Interviewer: How does a small helical binder grip a surface where greasy side chains lie among charges and exposed backbone? Our target is a cytosine-specific methyltransferase, possibly just one domain of it.

The target sequence is MAILELCAGYGGLGIAVEQLTGDKVTVVAEVHKAACEVMAYRFPDAPNIGDVRYAPWEELRGEVDTITAGFPCQDISNAGKREGIKGERSGIWFNIAEGIRAIRPRYVFLENVGALRNRGQASVLTSLHEIGYDAAWTSIRASDIGAPHMRERWFCVATPANADGS

The starting minibinder is MTEEQKERMEEFKDEFVDEIRANPNMSDSEASEIADRFQEKVFSSEMFREFAEDLDDDDDDEDLEEFEQYFKKYILEIRLEAFENRRRNR

The predicted pose of the binder on its target:
Amino acid sequence: MAILELCAGYGGLGIAVEQLTGDKVTVVAEVHKAACEVMAYRFPDAPNIGDVRYAPWEELRGEVDTITAGFPCQDISNAGKREGIKGERSGIWFNIAEGIRAIRPRYVFLENVGALRNRGQASVLTSLHEIGYDAAWTSIRASDIGAPHMRERWFCVATPANADGS
Amino acid sequence: MTEEQKERMEEFKDEFVDEIRANPNMSDSEASEIADRFQEKVFSSEMFREFAEDLDDDDDDEDLEEFEQYFKKYILEIRLEAFENRRRNR
Repeated sequence: MAILELCAGYGGLGIAVEQLTGDKVTVVAEVHKAACEVMAYRFPDAPNIGDVRYAPWEELRGEVDTITAGFPCQDISNAGKREGIKGERSGIWFNIAEGIRAIRPRYVFLENVGALRNRGQASVLTSLHEIGYDAAWTSIRASDIGAPHMRERWFCVATPANADGS
Repeated sequence: MTEEQKERMEEFKDEFVDEIRANPNMSDSEASEIADRFQEKVFSSEMFREFAEDLDDDDDDEDLEEFEQYFKKYILEIRLEAFENRRRNR
């Protein structure tokens, strides 16, 4: 099956998920110039469909089975000051959630900064639940490890809540 | 990262995957805690201490990024395995 990598930045989420699943990234969505260059280098056979706000999700249904997304935490903060994603419809997360709803992937893998746990996790998990996905998250506790340069991260794995579609 | 350090991190991951597979009755709480336990195992290990002591300002960004990539892959593998184990045993 195939992986759709959304808002990948420079990160290795798509690479990690390729290695984990044995599947290939076949489509990417990215708009930042430097990140687009990295995506073209790392996934040379995967066309870049650009901005998730205008993505043709329906054309991807049945074409990809896994979505990976490393969405920016700043969009959460800018739109809802105290709520993260909550309180705004313009956050990139909601565009990604619409893609998940439309495509119905078997797996969703999410990555964000550790601060999401405190400033948006509830909204992300609620969005996933509302579109019929069960989710499990983990955060890396960099402050406990004596490596001050290691960045705190938040990860989430999600699958459809019910095998029979309910 | 040295090849020995990569092998050691993978061995840690395998221990937790084996634990997941050996416990078909694993509770939701236990499954949720597995990734935290892997984290604790890695960062309290001699492997990590040796890795962290070898970092220096000249090239430590690349070494740290490599460590983070392997760690990310294994965290996700453990999380997915625990999630799938629960589904297989329903």

Designer: It has to match shape and polarity together. Every structure and binding effect here is computed, with nothing measured. Each candidate faces the baseline, the best design so far.

Interviewer: Is L80Y an upgrade?

Designer: No, a predicted downgrade. In binder helix 4, Leu80 rests against target Leu20 and Tyr107. Tyrosine also reaches Thr21 and Phe109, but binder Arg87 ends up near target Arg106, so repulsion may offset the added contact.

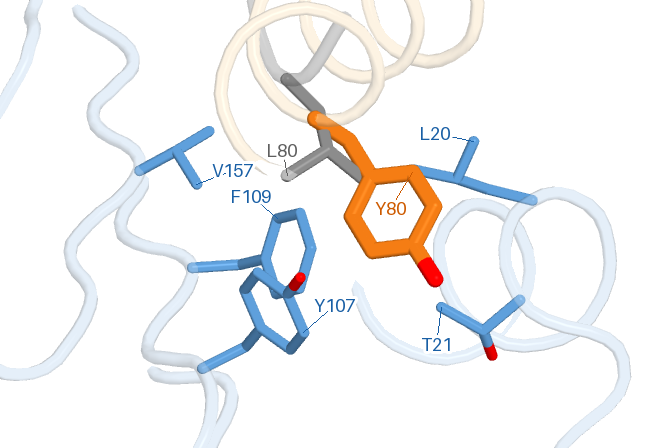
L80Y beside Leu20, Tyr107 and Phe109, with the old side chain gray, the new one orange and target residues blue. In every panel, a dashed line is a polar contact in that particular model; some don't hold up in repeat predictions, and the text doesn't count them.

Interviewer: Is the F43L variant going to bind worse?

Designer: No, about equally in the model. Phe43, in helix 2, covers target Ile145 and Met150, while leucine only grazes Ile145. New hydrophobic contacts along binder helix 4 may compensate.

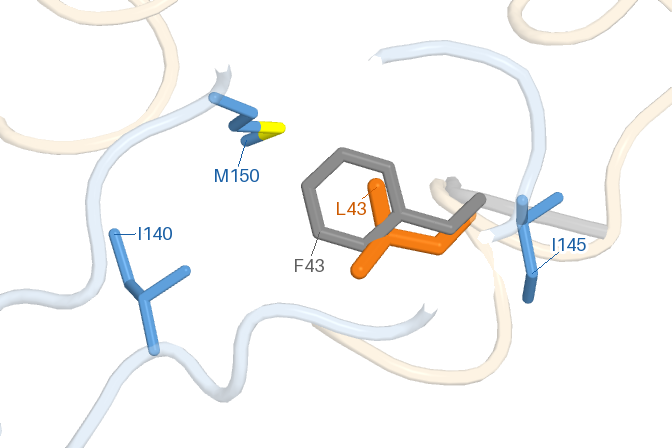
F43L with target Ile145 and Met150.

Interviewer: Does D60E make the binder stick better?

Designer: No, predicted binding stays roughly where it was. Neither acid at this loop position makes lasting contact with the target.

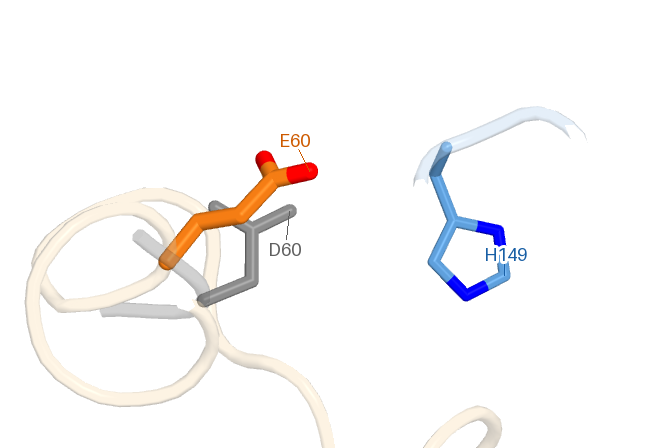
D60E with target His149.

Interviewer: Would F43I be an upgrade?

Designer: No, a computed downgrade. Isoleucine keeps target Ile145 but loses Met150, as does binder Glu68. Leucine gives up Met150 without penalty, so I suspect isoleucine's branching near the backbone fits less well.

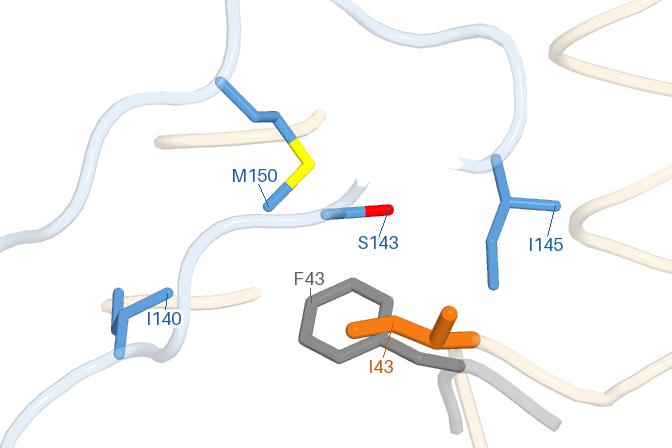
F43I with target Ile140, Ile145 and Met150.

Interviewer: Will L76G bind worse?

Designer: Yes, far worse by prediction. Leu76, in helix 4, nestles against target Phe109 and Phe155. With glycine, the model cannot place the binder reliably. Removing the side chain probably leaves a cavity and loosens the helix.

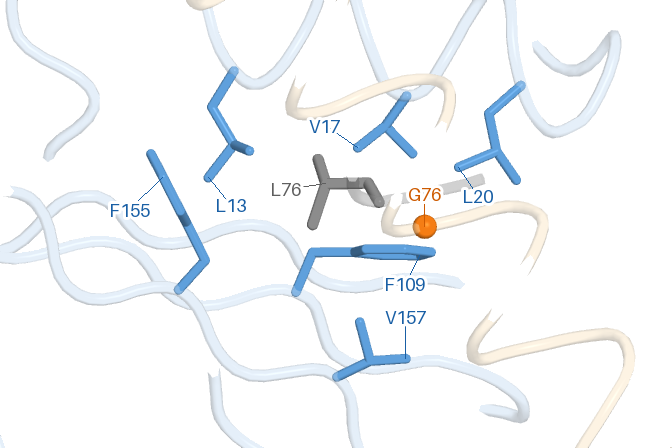
L76G with target Phe109 and Phe155.

Interviewer: Does I75F help it stick?

Designer: No, modelled binding worsens. Both side chains touch target Thr138 and Phe155, but binder Glu68 loses its salt bridge to Arg151, and binder Lys73 its hydrogen bond to Gln19. The larger ring may nudge helix 4 aside.

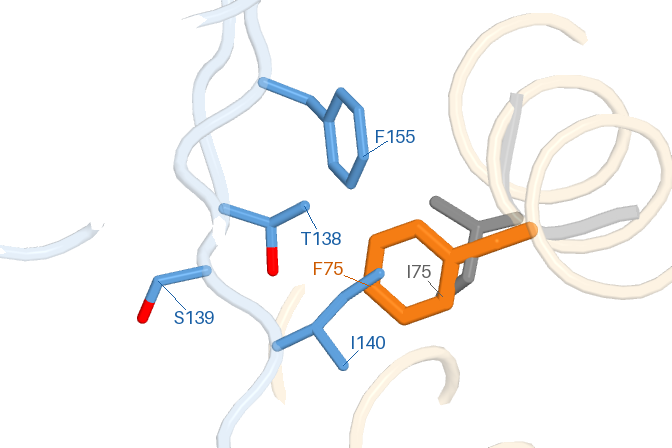
I75F with target Thr138 and Phe155.

Interviewer: Is R87K an upgrade?

Designer: No, more of a sidegrade in the prediction. Arg87, late in helix 4, only brushes target Thr159. Lysine keeps the charge and finds no regular partner.

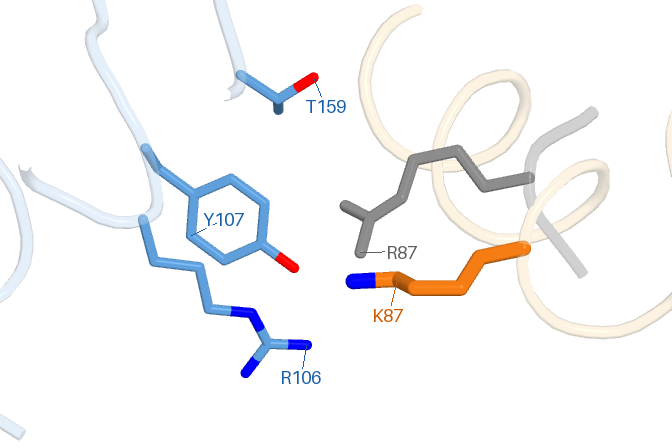
R87K with target Arg106 and Thr159.

Interviewer: Is L64D going to bind worse?

Designer: Yes, it's expected to. Leu64, in helix 4, lies against the target loop at His149 and Met150. Aspartate hydrogen-bonds to His149 but abandons Met150, and the polar links to Arg151 and Gln19 weaken or vanish. A charge seems a poor substitute for that greasy contact.

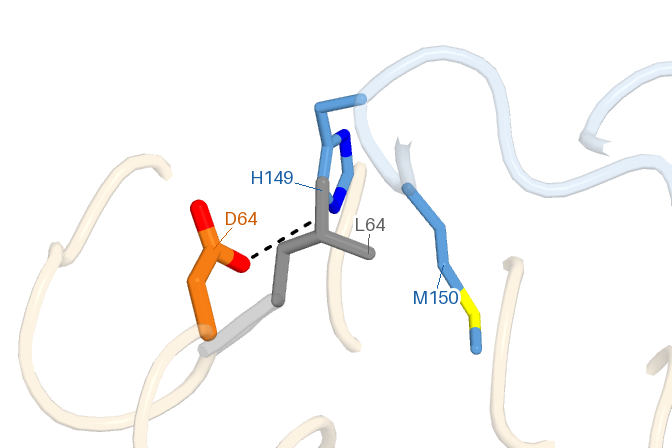
L64D with target His149 and Met150.

Interviewer: Does Q39Y improve the grip?

Designer: No, the computed grip is much the same. Gln39, in helix 2, hydrogen-bonds to the target backbone at Ser139 and Arg141. Tyrosine instead bonds to the Ile145 backbone and spreads over Ile140, Ala142 and Met150. Other polar links form while the Arg151 salt bridge breaks, suggesting an even trade.

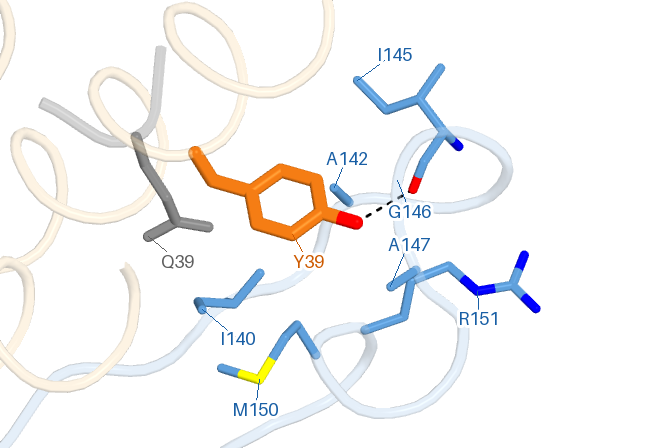
Q39Y with target Ile140, Ala142, Ile145 and Met150.

Interviewer: Is K72R an upgrade?

Designer: No, a predicted sidegrade. Lys72, in helix 4, lies along target Leu13, Ala16 and Phe155 and pairs with Glu111. Arginine preserves all that and reaches Gly12, though it approaches positive Arg153 and the Gln19 bond drops out.

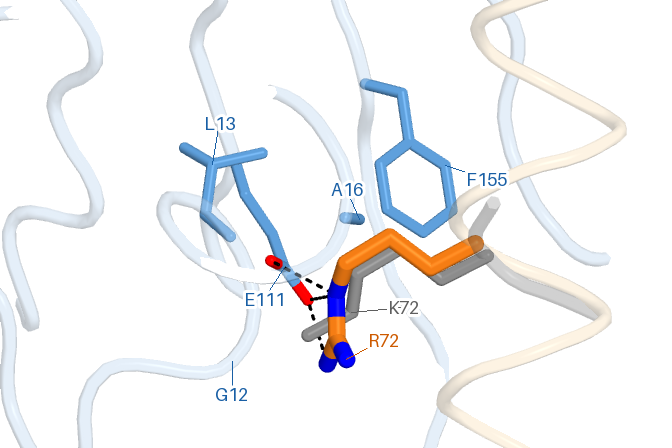
K72R with target Leu13, Glu111 and Phe155.

Interviewer: Will the F83Y variant bind worse?

Designer: Yes, worse in the model. Phe83, in helix 4, lies across target Asp134, Ala136 and Thr159, whereas tyrosine keeps only Thr159. Its hydroxyl may not fit, displacing the ring.

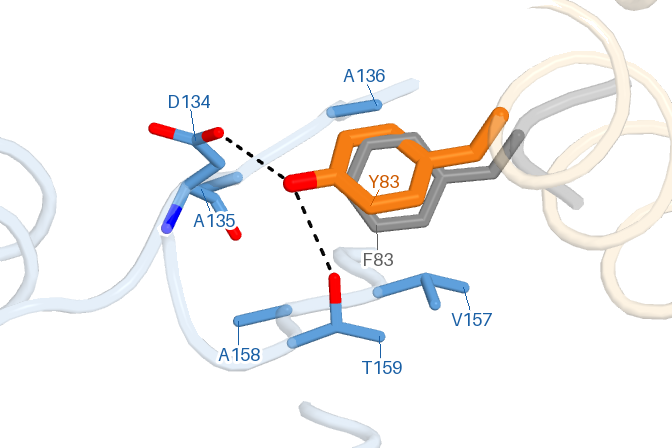
F83Y with target Asp134, Ala136 and Thr159.

Interviewer: Does K73H make it stick better?

Designer: No, predicted binding declines. Binder Lys73 hydrogen-bonds to Gln19 on a target helix. Histidine touches Gln19 and Leu20 without that bond, perhaps because it is shorter and stiffer.

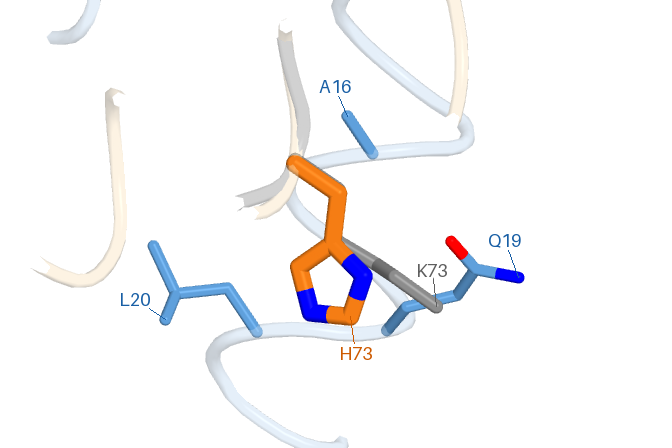
K73H with target Gln19 and Leu20.

Interviewer: Is E84I an upgrade?

Designer: No, a modelled downgrade. Glu84, in helix 4, leans on target Tyr107 and hydrogen-bonds to it. Isoleucine cannot make that bond and scarcely reaches the ring, which plausibly explains the loss.

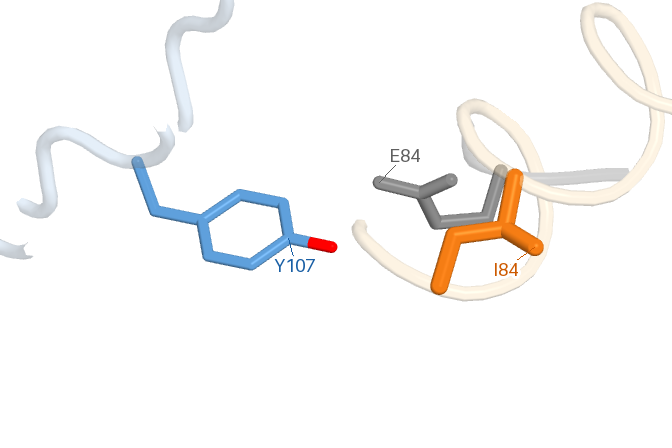
E84I with target Tyr107.

Interviewer: Is D28N going to bind worse?

Designer: No, far better by prediction, and it becomes the baseline. Asp28, in helix 2, has no stable partner, but asparagine hydrogen-bonds to target Asp134. Binder Arg86 now forms a salt bridge with Asp134 too, and binder Arg79 bonds to the Trp137 backbone. I infer that swapping an acid for a neutral donor relieves repulsion and lets this end settle.

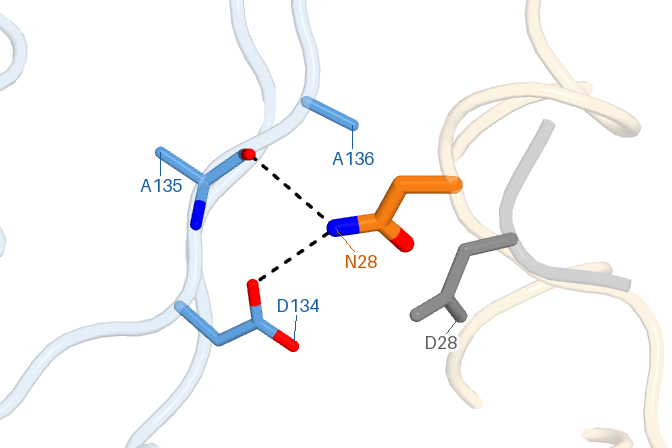
D28N with target Asp134 and Ala136, the old binder laid onto the new pose.

Interviewer: On that baseline, does A35I help it stick?

Designer: Yes, it improves computed binding, so it joins D28N in the baseline. Ala35, in helix 2, hardly reaches target Thr138, while isoleucine sits against it. Helix 4 also gains contact with target Ile140, Met150 and Phe109, despite some losses elsewhere. The extra bulk probably fills a gap.

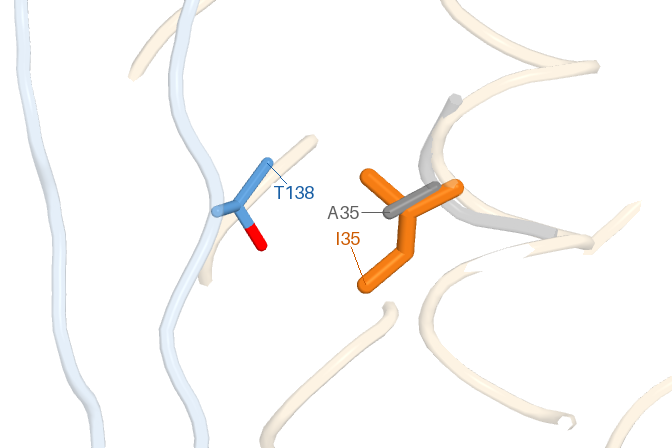
A35I with target Thr138.

Interviewer: Is F83V an upgrade?

Designer: No, a predicted downgrade. Binder Phe83 now spans target Asp134 through Ala136, plus Val157 and Thr159. Valine only skims part of that patch, and binder Asn28 loses its bond to Asp134. Valine looks too small.

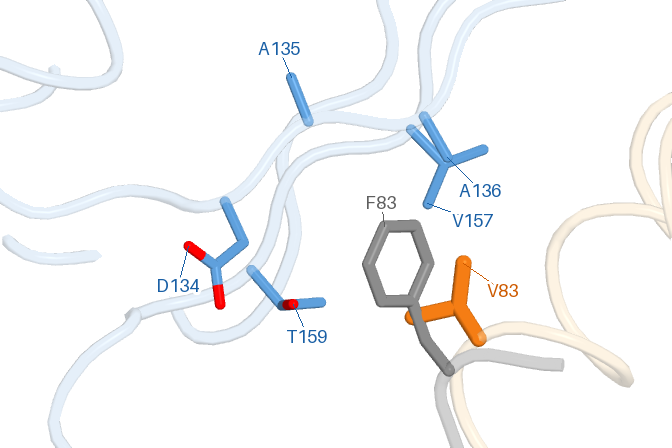
F83V with target Ala136, Val157 and Thr159.

Interviewer: Will F83L bind worse?

Designer: Yes, far worse in the model. Leucine retains only target Val157, and the bonds from binder Asn28 and Lys73 disappear. With tyrosine and valine also faring worse, the patch seems to prefer a flat, nonpolar ring. The contacts don't clearly explain why leucine costs more than valine.

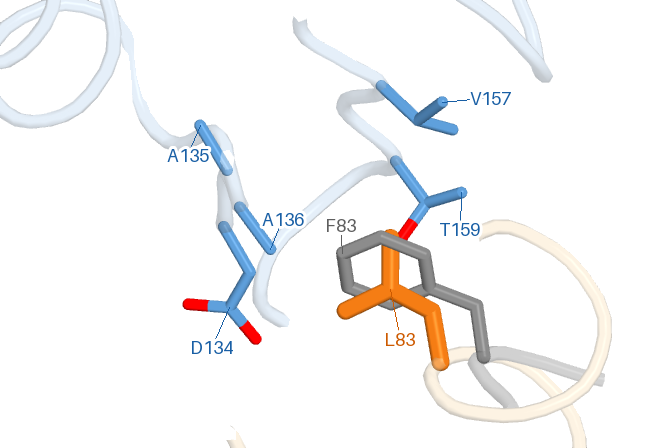
F83L with target Asp134, Ala136 and Val157.

Interviewer: Which design comes out best overall?

Designer: D28N/A35I, with a confidently modelled interface and predicted binding far better than the start.

Its sequence is MTEEQKERMEEFKDEFVDEIRANPNMSNSEASEIIDRFQEKVFSSEMFREFAEDLDDDDDDEDLEEFEQYFKKYILEIRLEAFENRRRNR

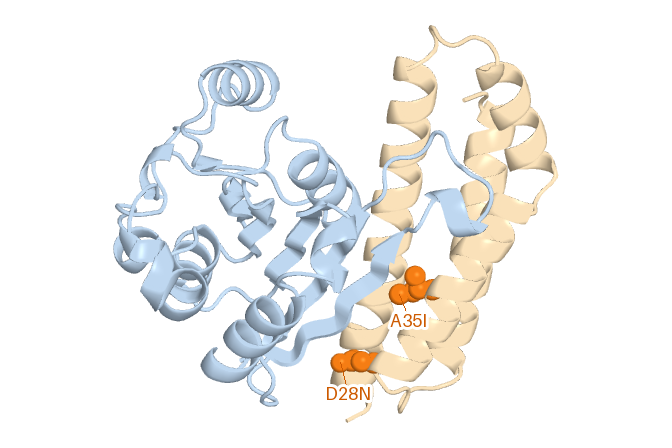
The whole final complex, with the target pale blue, the binder pale orange and the changed side chains as orange spheres.

Interviewer: So what does this target want from a binder?

Designer: The predictions favor a hydrophobic face along helix 4: Leu76 against target Phe109 and Phe155, Phe83 across the strands around Ala136 and Val157, and moderately sized Leu64, Ile75 and Leu80. Polar partners complete it, with a long positive side chain at binder position 72 for Glu111, Lys73 for Gln19 and Glu84 for Tyr107. On helix 2, they favor a neutral donor at 28 facing Asp134, and hydrophobic bulk at 35 against Thr138.

Binder positions 39, 60 and 87 tolerate the replacements tried, and 43 accepts leucine but not isoleucine. The predictions argue against acids at 28 or 64, larger rings at 75 or 80, glycine at 76, losing the hydrogen bonds at 73 or 84, and exchanging Phe83 even for a close relative.